# Fitting a helical minibinder to a DUF7344 domain

How can a small protein cover a surface that mixes acidic side chains, aromatic rings and exposed backbone? Burying nonpolar groups is generally favorable, but polar groups that lose their water need new partners. Our target, a DUF7344 domain-containing protein from Haladaptatus, poses this problem to a 66-residue minibinder.

Target sequence: MGNDSEDILYEILLDTSLDDDVYRALSSTPRRYTLYTLLEWDRISLDELADVLTGWLYASEYRMATAEDREQLLAELQRQHIRMLRKSGLVDYDPREELLVKPEFSPSVTRLLHWALKNEYGN

Starting binder: MTDEQLLQIIELYRKLVRYAKNYFKSEGLDTSQAYRYVSFERVYNMYDDGMTLEEIEKEFIREIES

The predicted pose of the binder on its target:
């Protein structure tokens, strides 16, 4: 009946508790990867997030990440991604501390994020 | 590779980025260089090639401090 990853996705889709704002948050690579950083740790500063995502999204075997990559990513995070993540309920943001905090993911969100993460790497 | 293994790789990667940035700061160097020495793809590939998380961590720390 398909592999375990497909079975998990099927179960998630049968759970209608996920709303449009969650799916909209997940439609962007930087927003998905932000959420992946929060699966293990419950918080991350914007400064650390920019560093982590820059080396994750813009460095490869054939390309080093640059200061310009970081600057552009940080601007995108500040301009739109944090707001989209907050609207979804998946992230709280403290603008004084510039800190992203995971409230508590529902079981459905947690399962969807694990599935999405494995799919990024071809599992 | 299991979900737990992939999350462990992500956790190691995040720790190494933090380590590199803190190290450069303590040495009076430009911390913006941290992402030049630590990339997720490289951590992932070292693990996929058979290195343990401990071996990967030691290798990156050696490179950062050199």

All structures and binding outcomes here are computed, with no measurements behind them. Each variant is compared with the template, the best design so far, which changes only when a variant improves on it.

## 1. L to R at position 6

Binder L6, in helix 1, rests against target L117. Arginine versus the template in predicted binding: a large advantage to the template. The variant has no reliably modelled pose, but a charge probably suits this nonpolar contact poorly.

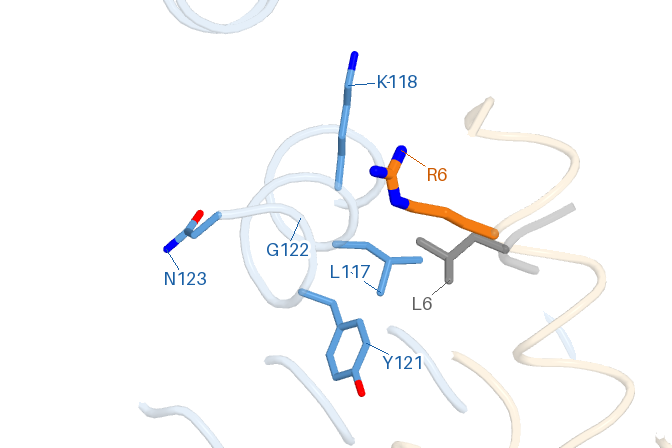
L (gray) to R (orange) at position 6, with target residues including L117, K118 and Y121 in blue. Only one of the repeated predictions is pictured each time, with dashes for its possible hydrogen bonds; the discussion ignores those that don't recur across predictions.

## 2. D to K at position 48

Binder D48, in helix 3, has no consistent partner on the target. Due to the lysine, the predicted interaction is reinforced, and K48 joins the template.

The lysine has no regular partner either. Elsewhere, binder D3 trades its salt bridge with target K118 for a hydrogen bond to H114, and binder L7 reaches target L117. These contacts offer no clear explanation, though a more positive binder may complement the acidic target.

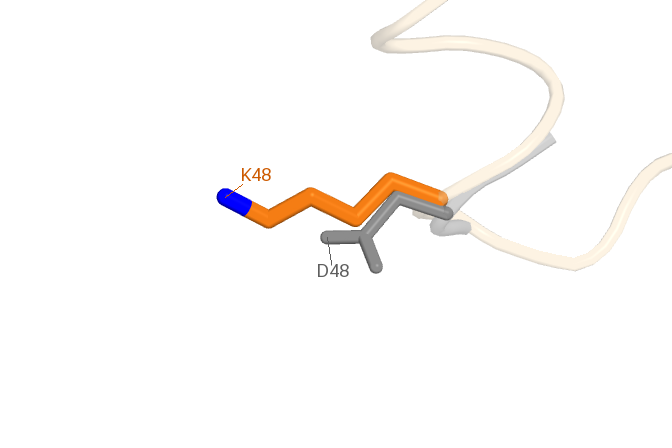
D to K at position 48, with no target residue near enough to draw.

## 3. F to K at position 40

Binder F40, in helix 3, lies against target W56 and Y121, and its backbone hydrogen-bonds to that of G55. The binder with lysine is a far weaker predicted hit than the template. Of those contacts only W56 remains, suggesting that a flexible, charged chain cannot stand in for the ring.

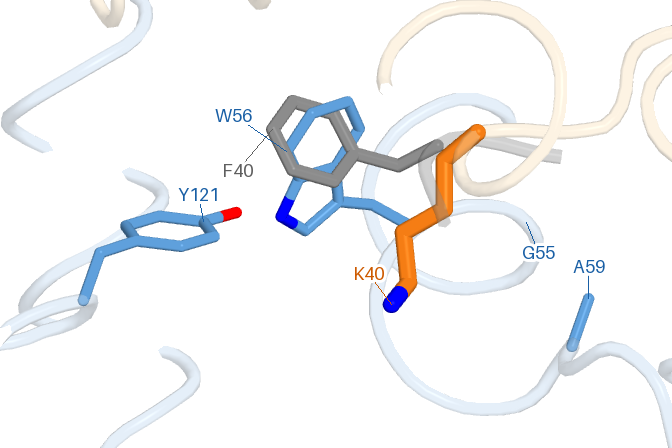
F to K at position 40, beside target G55, W56, A59 and Y121.

## 4. K to E at position 21

Binder K21, in helix 1, forms salt bridges with target D47 and D51. Glutamate versus the template in computed binding: the template wins by a wide margin. No dependable pose emerges, but reversing the charge plausibly turns attraction to these aspartates into repulsion.

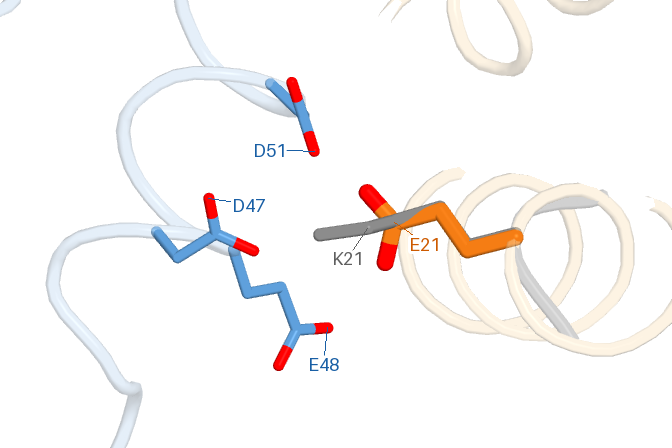
K to E at position 21, with the variant laid onto the template's pose near target D47, E48 and D51.

## 5. E to M at position 41

Binder E41, in helix 3, touches target S60 and hydrogen-bonds to the backbone of E61. Due to the methionine, the modelled interaction is undermined. M41 only grazes target A59 and Y121, which apparently does not repay the lost hydrogen bond.

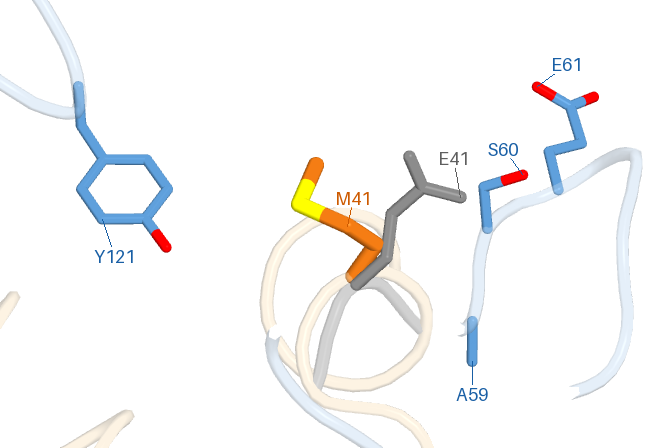
E to M at position 41, near target A59, S60, E61 and Y121.

## 6. Y to F at position 13

Binder Y13, in helix 1, sits against target V52 and G55 and hydrogen-bonds to the backbone of V52 and W56. With phenylalanine, the binder is predicted to be a much weaker hit. The ring still contacts all three residues, so the likely cost is the missing hydroxyl and its hydrogen bonds.

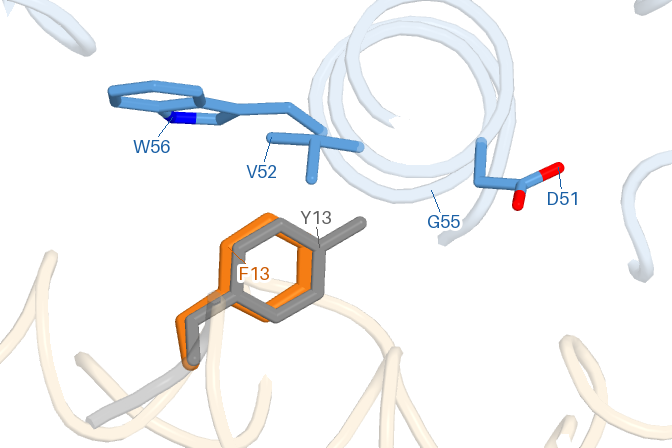
Y to F at position 13, beside target D51, V52, G55 and W56.

## 7. L to Y at position 6

In the current template, L6 contacts target L117 and Y121. Tyrosine versus the template in predicted binding: a tie, so leucine stays.

Y6 keeps both partners, adds target K118 and hydrogen-bonds to N123, while nearby binder D3 and L7 lose some contact. These changes may offset each other. Unlike arginine, tyrosine preserves an uncharged packing surface.

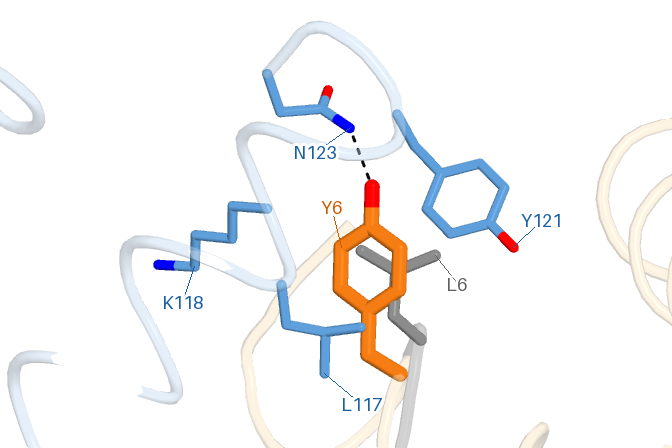
L to Y at position 6, near target L117, K118, Y121 and N123.

## 8. F to L at position 40

Binder F40 still meets target G55, W56 and Y121. Due to the leucine, the computed interaction is severely undermined. Like lysine, leucine keeps W56 but loses Y121 and the backbone bond to G55. Hydrophobicity alone seems insufficient: the ring may be needed to span both aromatic partners and position the backbone.

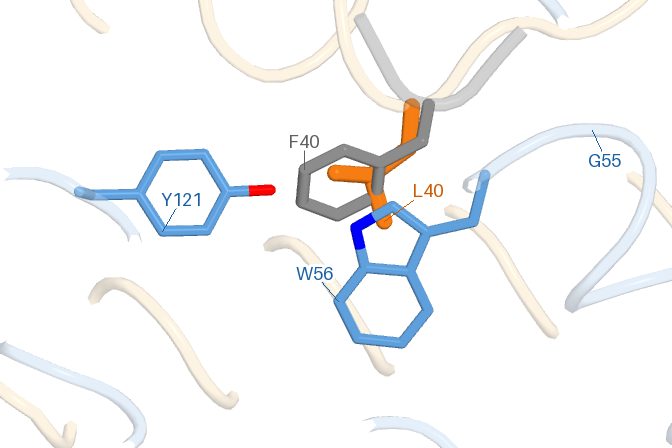
F to L at position 40, beside target G55, W56 and Y121.

## 9. R to M at position 14

Binder R14, in helix 1, forms a salt bridge with target E48, lies along W41 and I44, and hydrogen-bonds to the backbone of T37 and R43. The binder with methionine is a stronger predicted hit and becomes the template.

M14 nestles against target T37, W41 and V52, and binder R36 gains a hydrogen bond to the backbone of target A65. Partly burying arginine's charge may cost more than its polar bonds return.

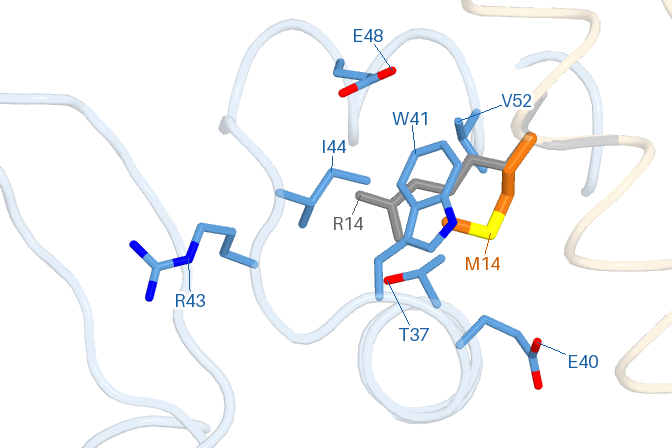
R to M at position 14, among target residues including T37, W41, E48 and V52.

## 10. Y to T at position 35

Binder Y35, in helix 2, touches target D51, T54, A65 and R70 and hydrogen-bonds to the backbone of T66 and A67. Threonine versus the template in modelled binding: about even, so tyrosine stays. T35 merely brushes target D51, and the contacts do not explain why losing so much costs so little.

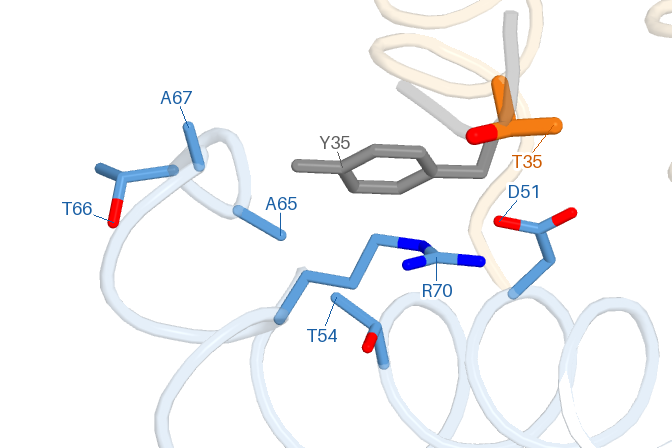
Y to T at position 35, near target D51, T54, A65, T66, A67 and R70.

## 11. Y to I at position 44

Binder Y44, in helix 3, leans on target Y121. With isoleucine, the predicted interaction is undisturbed, and the template keeps Y44. I44 reaches the same partner, so this contact seems not to require a ring.

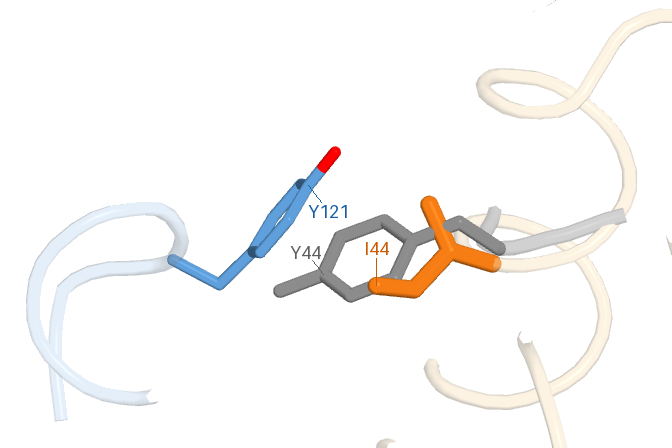
Y to I at position 44, beside target Y121.

## 12. R to V at position 36

Binder R36, in helix 2, contacts target M64 and hydrogen-bonds to the backbone of A65. The binder with valine is predicted to be a comparable hit, and arginine stays. V36 only skims those residues, suggesting that arginine's contacts add little net benefit.

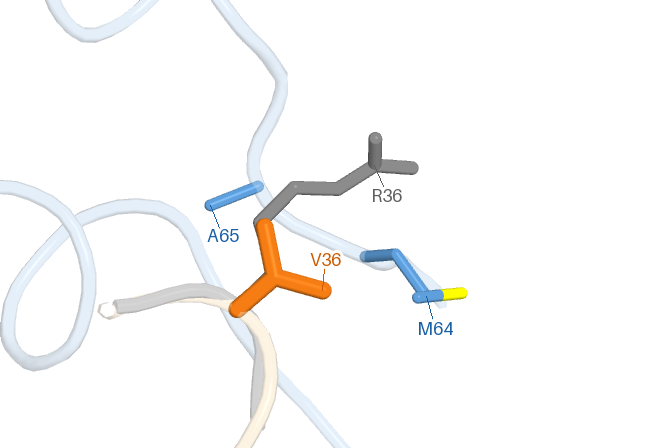
R to V at position 36, near target M64 and A65.

## 13. S to M at position 32

Binder S32, in helix 2, makes no lasting contact with the target. Methionine versus the template in predicted binding: advantage to the variant, which becomes the template.

M32 reaches target T66, A67 and R70, probably covering surface that serine is too short to use. Other shifts may contribute: binder Y13 and Y35 gain hydrogen bonds to the backbone of target G55 and D51, respectively, although binder K21 loses its salt bridge with target D47.

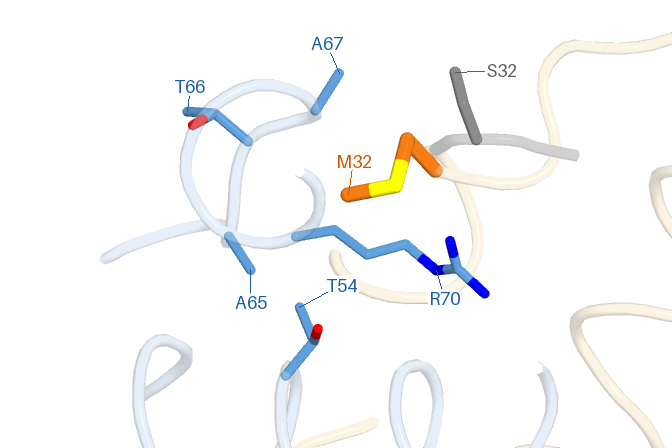
S to M at position 32, with the earlier binder laid onto the new pose near target T66, A67 and R70.

## 14. I to W at position 10

Binder I10, in helix 1, fits against target W56 and L117. Due to the tryptophan, the predicted interaction is greatly undermined. W10 keeps target W56 but exchanges L117 for Y36, T37 and E40, while binder D3 and L7 lose target H114 and L39, respectively. The bulky ring probably displaces this end of the helix.

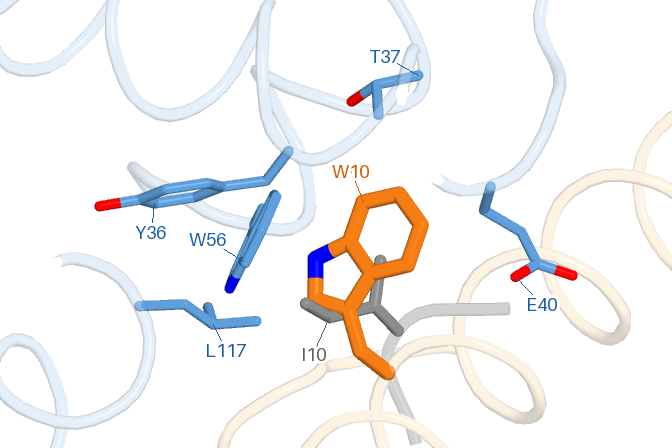
I to W at position 10, among target Y36, T37, E40, W56 and L117.

## 15. D to G at position 3

Binder D3, early in helix 1, touches and hydrogen-bonds to target H114. The binder with glycine is computed to be a comparable hit, so aspartate stays. G3 makes only glancing contact with target L117. Water may readily replace the lost bond.

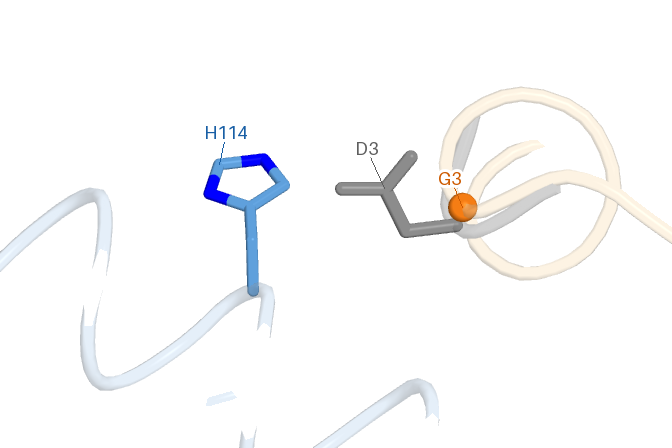
D to G at position 3, near target H114.

## 16. R to V at position 36

In the template carrying M32, binder R36 contacts only target M64. With valine, the predicted interaction is again undisturbed, and arginine stays. V36 also rests on M64, so a short nonpolar side chain appears sufficient.

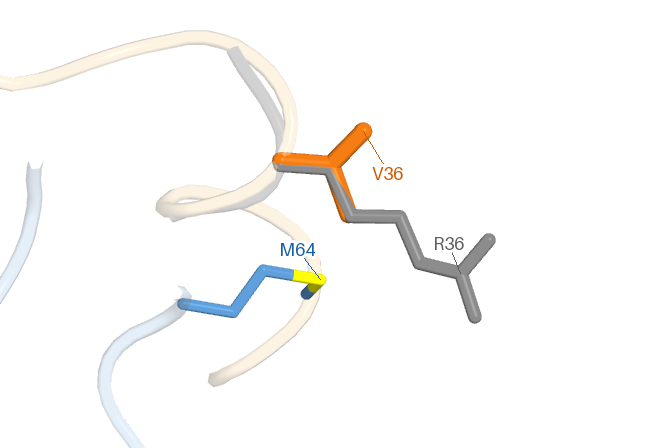
R to V at position 36, beside target M64.

## What the target asks of a binder

The best design carries R to M at position 14, S to M at position 32 and D to K at position 48. Its interface is modelled with confidence, and its predicted binding is far better than the starting binder's.

Final binder: MTDEQLLQIIELYMKLVRYAKNYFKSEGLDTMQAYRYVSFERVYNMYKDGMTLEEIEKEFIREIES

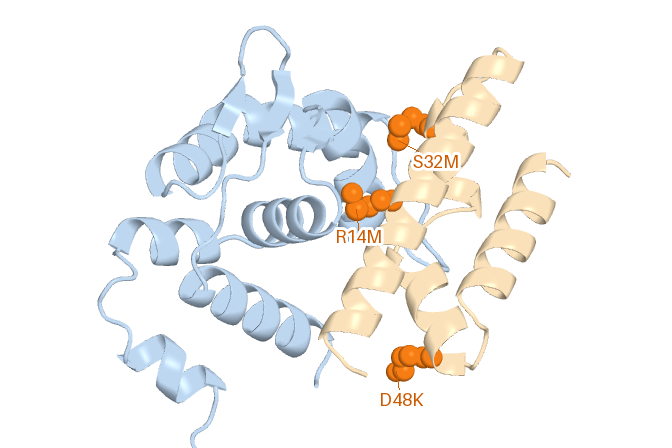
The final complex, with the target pale blue, the binder pale orange and the replaced side chains as orange spheres.

The predictions favor an interface built around target V52, G55 and W56, with a hydroxyl-bearing ring at binder position 13, an aromatic ring at 40 and a compact hydrophobic side chain at 10. Around these, they favor a positive charge at 21 facing target D51, a hydrogen-bonding side chain at 41, and leucine or tyrosine at 6. Methionine suits 14 and 32, and lysine is preferred to aspartate at 48, away from direct contact. Binder positions 3, 35, 36 and 44 each tolerate the smaller residue tried.

The predictions argue against arginine at 6, tryptophan at 10, a negative charge at 21, and replacements that give up the bonds to the target's backbone made by 13, 40 and 41.